Nanobody variants against phosphocarrier protein HPr

Target, HPr: MKELTVEITNESGLHARPATAFTQLAAKFASKVTIAANGKTADAKSILTVLTLGATKGTSVTLTADGADEDDALVALSEFLTTNHD

Starting nanobody: QVQLVESGGALVQPGGSLRLSCAASGFTFSDYMMRWYRQAPGKEREWVAGIGSRSKVTVYEDSVEGRFTISRDDARNTVYLQMNSLKPEDTAVYYCAAGNVFQSSGIVYYWGQGTQVTVSS

Predicted starting complex, target first:
């Protein structure tokens, strides 16, 4: 199990469309992944729970991954949260 | 065409240091996260280290954390792996890889040819 804390710099944060893309990316990893923000914790693979976080640009989030691919999950998901999309 | 070319692999004594380089071309390097993998004889390929593109966030496999440092130079389209306090179990072919998490098909990976690191007295 490994965790990583990053600040969201993506302009859109984790509202509906970015949250969908985030959960789809998280689902590609076999590891269990959780994301914590604003005093709440969500299953990173569940769009409904991710939306409850209220995570916007500037929000500090903690990703936790537990599984065989936990390292790759952390670098990929942190990249998503910290890079603006085209 | 995409190319990733690793270099810097050598024979080194235990406790020694090496710096691996991976030169990239054929894609917008600053948009890609970079990783190092390794494969020892008779073993499956394992993830070693990764670095984000913009955030420069680094993640390390537990056995190398504190000994290895991944870095990138976006002006030179190059990713590095500084390996200190090398041990015989670090002996492997080291591969760099590039991925982009924003493609609709998922993570995009390009692979290099590998460079041999041997740690032996």
């Amino acid at each position: 199990m490994k965790e990583l804390t990053v600040e969201i710099t993506n302009e859109s944060g984790l509202h509906a469309r970015p949250a969908t893309a985030f959960t789809q990316l998280a689902a590609k990893f076999a590891s269990k992944v959780t994301i914590a923000a604003n005093g709440k914790t969500a299953d990173a693979k569940s769009i409904l729970t991710v939306l409850t976080l209220g995570a916007t640009k500037g929000t500090s989030v903690t990703l936790t991954a537990d599984g065989a691919d936990e390292d790759d999950a952390l670098v990929a998901l942190s990249e998503f949260l910290t890079t603006n999309h085209d | 065409q995409v190319q990733l070319v690793e270099s810097g692999g050598a024979l080194v004594q235990p406790g020694g240091s090496l710096r691996l380089s991976c030169a990239a071309s054929g894609f917008t390097f600053s948009d890609y996260m970079m990783r190092w993998y390794r494969q020892a004889p008779g073993k499956e390929r394992e993830w070693v280290a990764g670095i984000g593109s913009r955030s420069k966030v680094t993640v390390y496999e537990d056995s190398v954390e504190g000994r290895f440092t991944i870095s990138r130079d976006d002006a030179r389209n190059t990713v590095y792996l500084q390996m200190n306090s090398l041990k015989p179990e670090d002996t492997a072919v080291y591969y760099c890889a590039a991925g982009n998490v924003f493609q609709s098909s998922g993570i995009v990976y390009y692979w290099g040819q590998g460079t041999q690191v041997t740690v032996s007295s």

The site was mainly a helical face of HPr, where Asp71, Asp72 and Glu79 surrounded the nonpolar Val75 and Ala76, with Leu25, Phe29 and Phe80 nearby. All three CDR loops of the nanobody touched it, and framework residues Trp47, Tyr60 and Asp62 covered the end near target Asp71 and Lys2. Numbering is sequential along each chain rather than by an antibody scheme, and every mutation is in the binder. All structures and effects on binding were computed predictions, plausible but never measured.

For the Tyr32Phe/Arg35Phe mutant, the predicted strength of binding shrank relative to the start. Arg35 had formed a salt bridge with target Asp72, whereas Phe35 lay against target Val75 and Glu79 in a different binding orientation. Position 32 made no lasting contact either way. Losing the charge pair may have freed the binder to move.

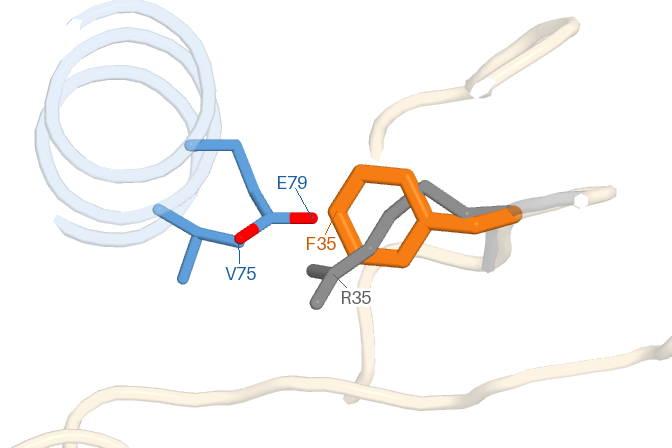
Arg35Phe near target Val75 and Glu79, with the old binder laid onto the new pose (old side chain gray, new one orange, target residues blue). These views use one predicted model apiece and draw its polar contacts as dashes; some don't hold up in repeat predictions, and the text doesn't count them.

With Ser53Thr/Val59Tyr installed, the nanobody was predicted to be a far inferior binder. In CDR2, Ser53 had hydrogen-bonded to target Glu79, and Val59 had rested on target Asp71 and Val75. The mutant could not be placed reliably, so crowding by the added methyl group or the large ring remained a guess.

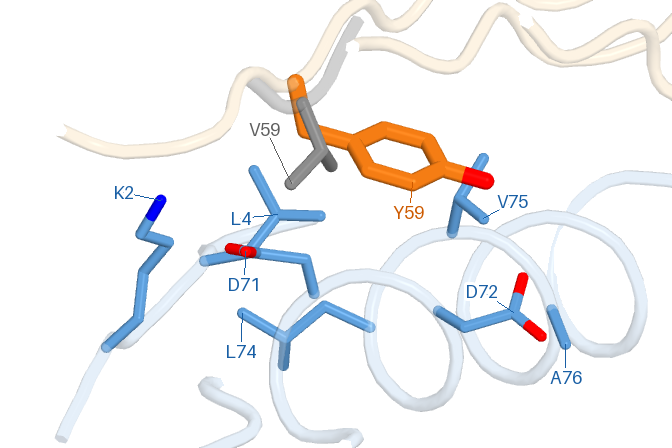
Val59Tyr laid onto the earlier pose, near target Asp71, Leu74 and Val75.

The bottom line on Gly52Leu/Val59Ser was much poorer predicted binding. Gly52 had only grazed target Val75 and Glu79, possibly in a gap too narrow for leucine, while serine at 59 would offer target Val75 less nonpolar surface. No dependable complex emerged to separate these explanations.

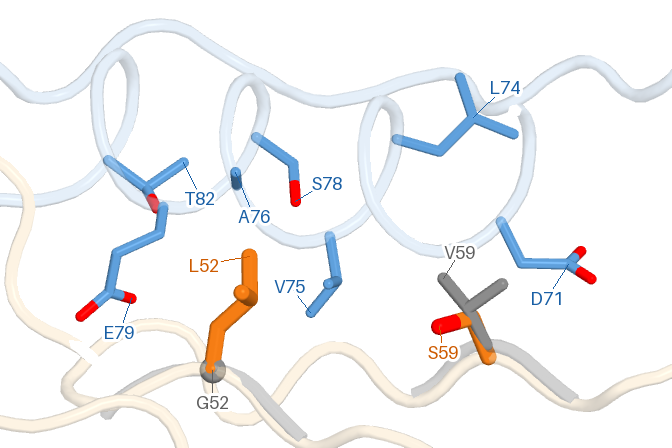
Gly52Leu/Val59Ser laid onto the earlier pose, near target Asp71, Val75 and Glu79.

After Met33Leu/Ile51Val/Gly106Val, the binder showed a loss in computed affinity relative to the start. Met33 in CDR1 had spanned target Val75, Ala76 and Glu79, but leucine reached only Val75. Positions 51 and 106 lost their faint contacts with target Val75 and Lys28. The binder also shifted, parting Val101 and Ile107 from target Leu25 and Phe102 from target Phe80, which suggested that CDR3 was less well seated.

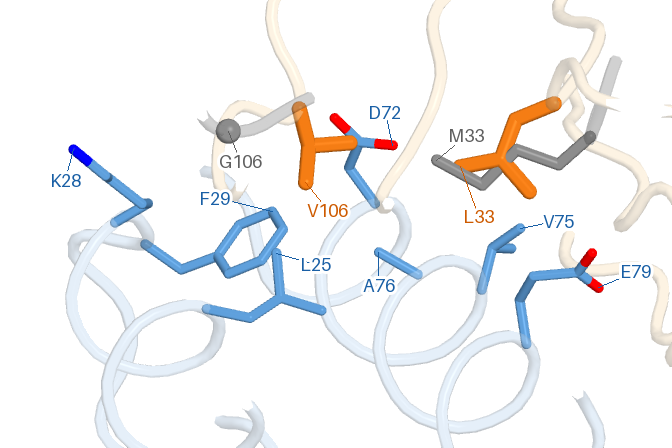
Met33Leu and Gly106Val with target Lys28, Val75, Ala76 and Glu79.

For Phe102Val/Ile107Pro, modelled binding strength fell sharply. In CDR3, Phe102 had lain against target Glu79, Phe80, Thr83 and His85, and Ile107 against target Leu25 and Phe29. The mutant's placement was uncertain. Valine probably lacked the ring's reach, and proline may have distorted the loop.

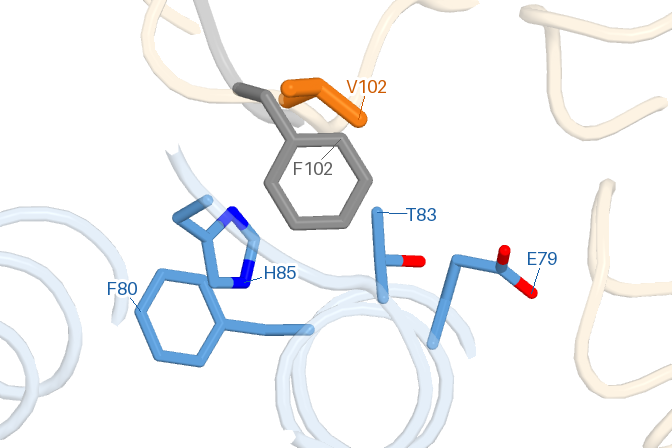
Phe102Val with target Glu79, Phe80, Thr83 and His85.

With Gly52Ala/Lys56Gly/Ile107Leu installed, the nanobody was predicted to be a superior binder, and it became the best design so far. Leu107 kept the contacts with target Leu25 and Phe29 and added Lys28, whose long aliphatic stem can suit a nonpolar neighbor. Ala52, like glycine, only brushed target Val75 and Glu79, and position 56 stayed off the target. Better CDR3 packing was one possible cause, but the three mutations were tested and carried forward together.

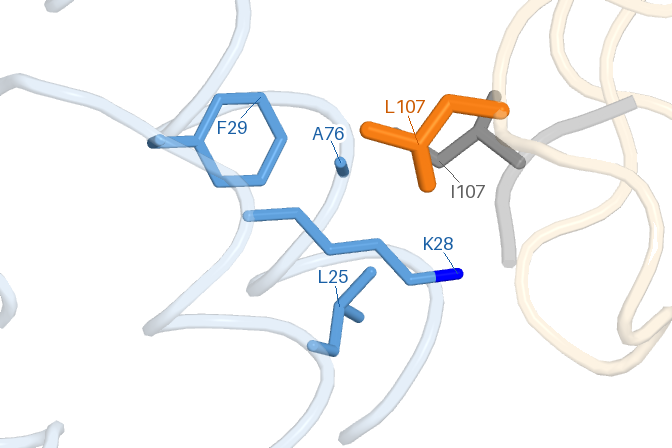
Ile107Leu with target Leu25, Lys28 and Phe29.

Val59Ser/Phe102Val/Gln103Ser came out with much poorer predicted binding. Ser59 hydrogen-bonded to target Asp71 but gave up valine's packing on Asp71 and Val75. Val102 lost target Phe80 and scarcely reached Thr83 and His85, while position 103 had no stable contact before or after. The new hydrogen bond apparently could not repay the lost packing.

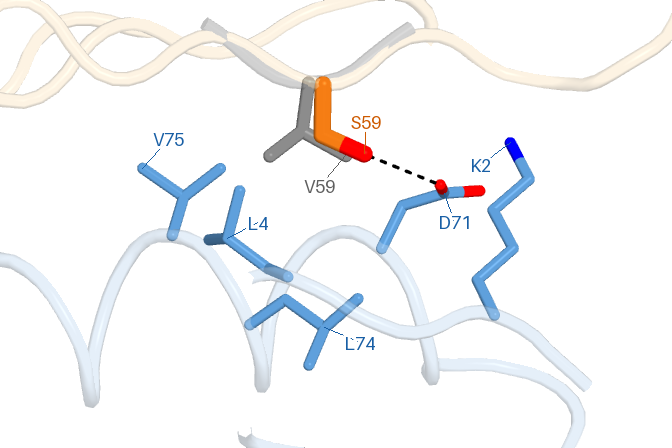
Val59Ser with target Asp71, Leu74 and Val75.

After Ile51Asn/Val101Met, the binder showed a large loss in predicted affinity against the best design so far. Val101 had nestled among target Leu25, Ala76, Glu79 and Phe80, where methionine may have been too long. Ile51 had hardly touched target Val75, so a polar residue there might instead have unsettled the nanobody's own core. Without a reliable pose, neither idea could be checked.

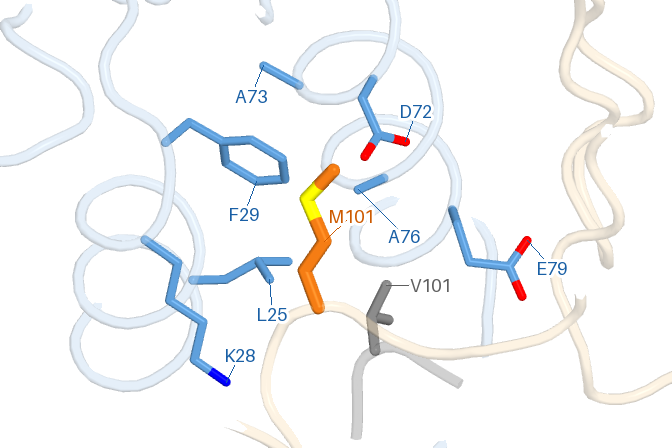
Val101Met laid onto the earlier pose, near target Leu25, Ala76 and Glu79.

For the Met33Phe/Val108Thr mutant, the predicted strength of binding grew greatly, making it the best design so far. Phe33 covered the same target residues as methionine, Val75, Ala76 and Glu79, and binder Val59 gained a contact with target Leu74. Neither residue at 108 engaged the target. A rigid, flat ring plausibly fitted this patch of helix better than a flexible chain, although it was not tested alone.

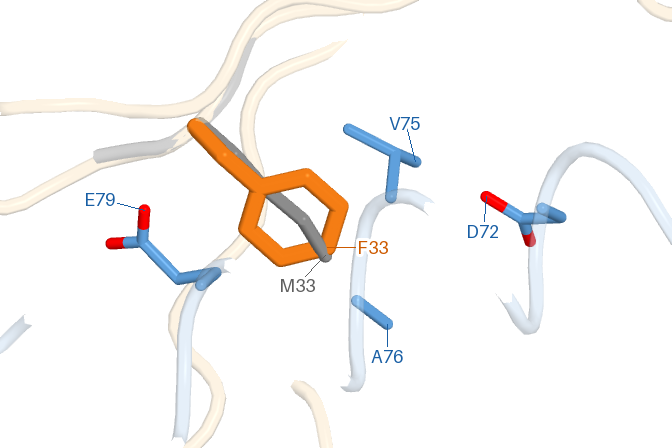
Met33Phe with target Val75, Ala76 and Glu79.

With Val57Leu/Val101Ile/Phe102Pro installed, the design was modelled as a far inferior binder. Val57 had rested on target Leu4 in a strand, and Val101 between the target's helices. Both grew by a carbon, perhaps too much for their spaces, while proline removed the ring that had met target Phe80, Thr83 and His85. No trustworthy arrangement was found.

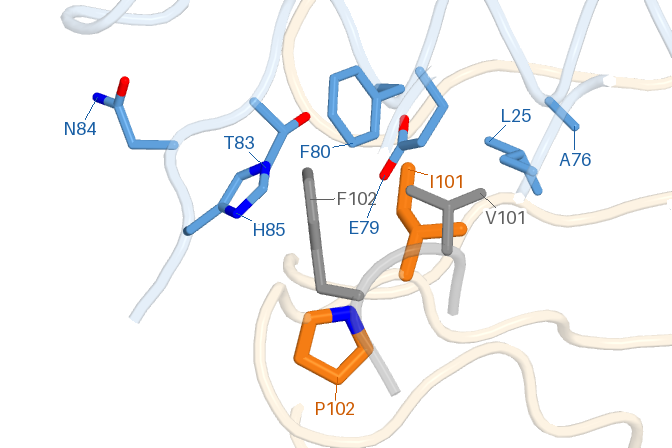
Val101Ile and Phe102Pro laid onto the earlier pose, near target Leu25, Phe80, Thr83 and His85.

The verdict on Ala52Trp/Ser55His was much poorer computed binding. Ala52 had sat just within reach of target Val75 and Glu79, and Ser55 had both touched and hydrogen-bonded to target Thr82. The mutant had no well-defined pose, possibly because the bulky rings kept CDR2 from approaching the helix.

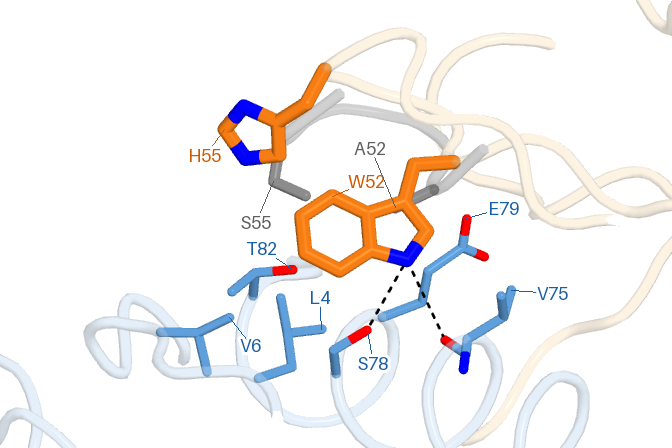
Ala52Trp/Ser55His with target Val75, Glu79 and Thr82.

After Val57Asp/Tyr109Trp, expected affinity dropped far below that of the best design so far. Aspartate put a charge where valine had met the nonpolar target Leu4, probably a poor trade beside an already acidic face. Tyr109, hydrogen-bonded to target Asp72 at the start, by now only grazed it, and tryptophan added bulk there. The mutant's own contacts could not be established.

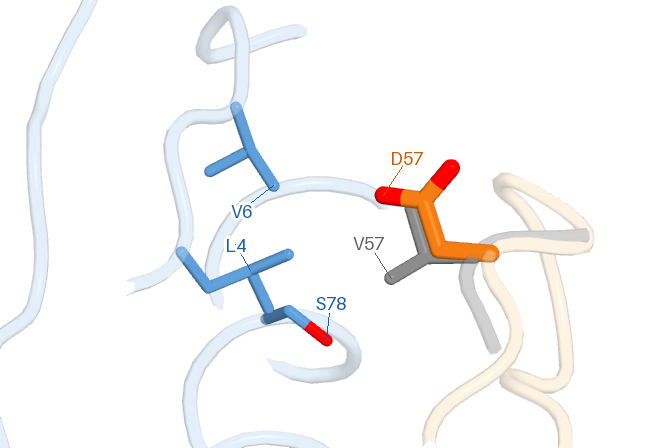
Val57Asp laid onto the earlier pose, near target Leu4, Val6 and Ser78.

For Thr108Val/Tyr109Asn, predicted binding strength grew, and this mutant became the best design so far. Position 108 returned to its starting valine, still off the target, and Asn109 dropped tyrosine's marginal contact with target Asp72. Elsewhere, binder Ser104 gained a backbone hydrogen bond to target Lys28. The mutated residues' own contacts did not explain the gain, which may have come from a small adjustment of CDR3.

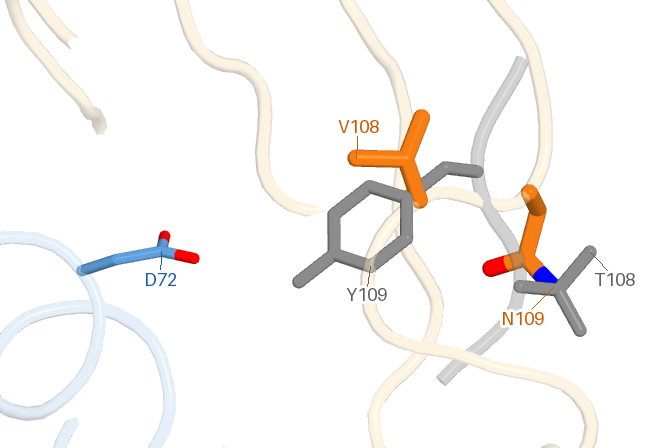
Thr108Val/Tyr109Asn with target Asp72.

With Phe33Trp/Arg35Gly installed, the nanobody was predicted to be a much weaker binder. Glycine could not keep the salt bridge to target Asp72, and tryptophan may have overfilled the space above target Val75, Ala76 and Glu79. The complex was too uncertain to show which mattered more.

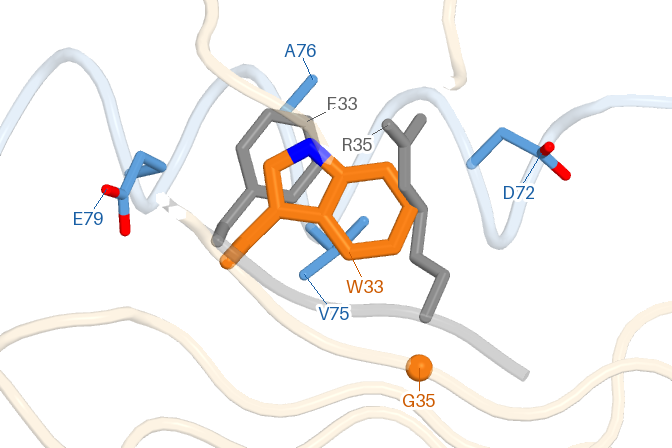
Phe33Trp/Arg35Gly with target Asp72, Val75, Ala76 and Glu79.

The bottom line on Ser53Lys/Phe102Tyr was far poorer modelled binding. The binder adopted a different orientation, in which Lys53 formed a salt bridge with target Asp71 in place of serine's hydrogen bonds to Glu79. Tyr102 had no steady partner, where phenylalanine had met target Phe80, Thr83 and His85. A new charge pair on this acidic face seemed no substitute for the earlier fit.

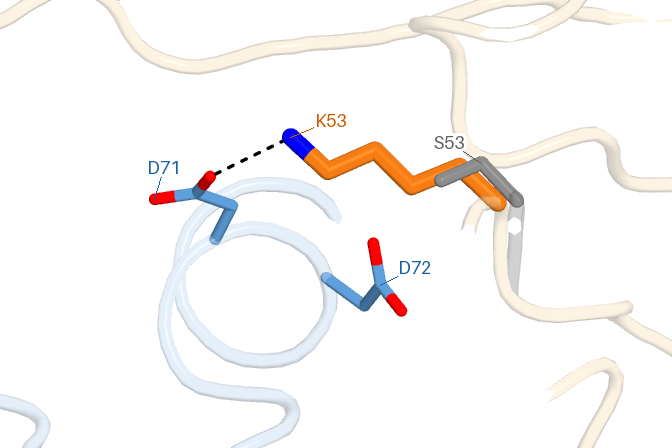
Ser53Lys near target Asp71 and Asp72, with the old binder laid onto the new pose.

After Ser30Arg/Val59Ser, the binder showed a steep loss in predicted affinity relative to the best design so far. Position 30 made no persistent contact in either form. Ser59 again hydrogen-bonded to target Asp71, at the cost of valine's packing on Asp71, Leu74 and Val75. Every mutant containing Val59Ser had fared badly, which suggested a need for nonpolar contact here, though other mutations always accompanied it.

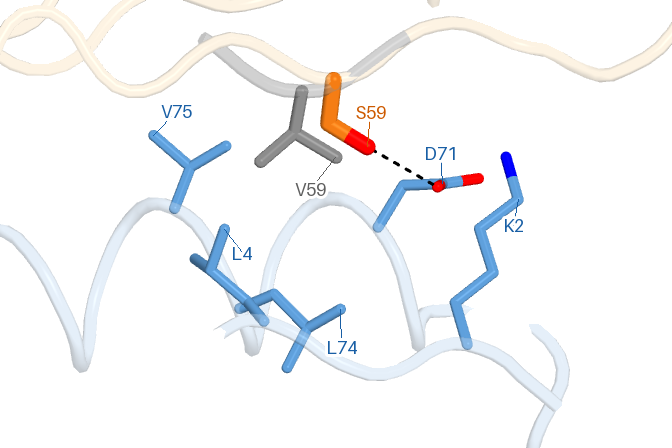
Val59Ser with target Leu4, Asp71, Leu74 and Val75.

For the Ser55Gly/Leu107Tyr mutant, computed binding strength shrank greatly. Gly55 lost both the hydrogen bond and the packing with target Thr82. Tyr107 left target Lys28 and Phe29, where leucine had rested, and hydrogen-bonded to target Asp72. Binder Val101 also lost target Glu79, and binder Ser104 its bond to target Lys28, so both CDR2 and CDR3 appeared to have loosened.

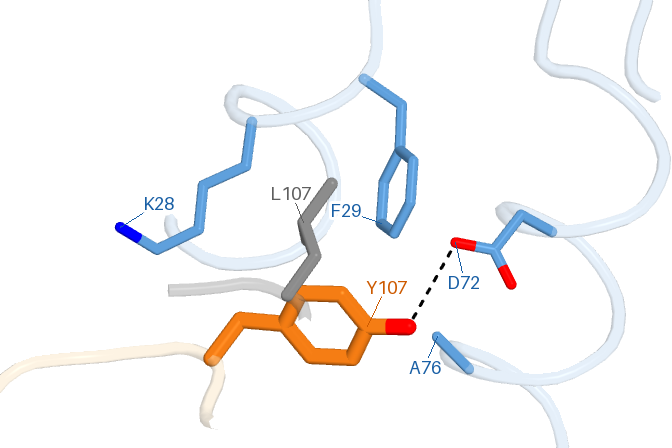
Leu107Tyr with target Lys28, Phe29 and Asp72.

The best design overall was the one produced by Thr108Val/Tyr109Asn. It differed from the start by Met33Phe/Gly52Ala/Lys56Gly/Ile107Leu/Tyr109Asn and was predicted to bind far better, with a confidently modelled interface.

Final nanobody: QVQLVESGGALVQPGGSLRLSCAASGFTFSDYFMRWYRQAPGKEREWVAGIASRSGVTVYEDSVEGRFTISRDDARNTVYLQMNSLKPEDTAVYYCAAGNVFQSSGLVNYWGQGTQVTVSS

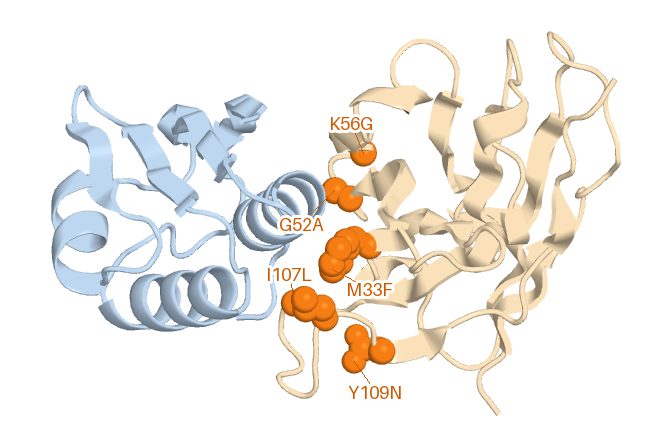
The whole final complex, with HPr pale blue, the nanobody pale orange and the side chains that differ from the start as orange spheres.

The predictions favored a binder that covered HPr's helical face with nonpolar side chains of closely matched size. That meant phenylalanine at 33 over target Val75 and Ala76, valine at 59 beside target Leu74 and Val75, and valine at 57 on target Leu4. In CDR3 it meant valine at 101 between target Leu25 and Phe80, phenylalanine at 102 against target Phe80, Thr83 and His85, and leucine at 107 on target Lys28 and Phe29.

Around that core, the favored design held polar links from binder Arg35 and Trp47 to target Asp72, Ser53 to target Glu79, Ser55 to target Thr82, Ser104 to target Lys28, and Tyr60 and Asp62 to target Lys2. The predictions argued against removing Arg35, adding large side chains at binder positions 52, 53 or 55, enlarging Val101, replacing Phe102, or putting polar residues at 57 or 59. Because mutations always came in groups, these preferences remained inferences, but mutants that traded close packing for a new hydrogen bond or salt bridge were consistently predicted to bind worse.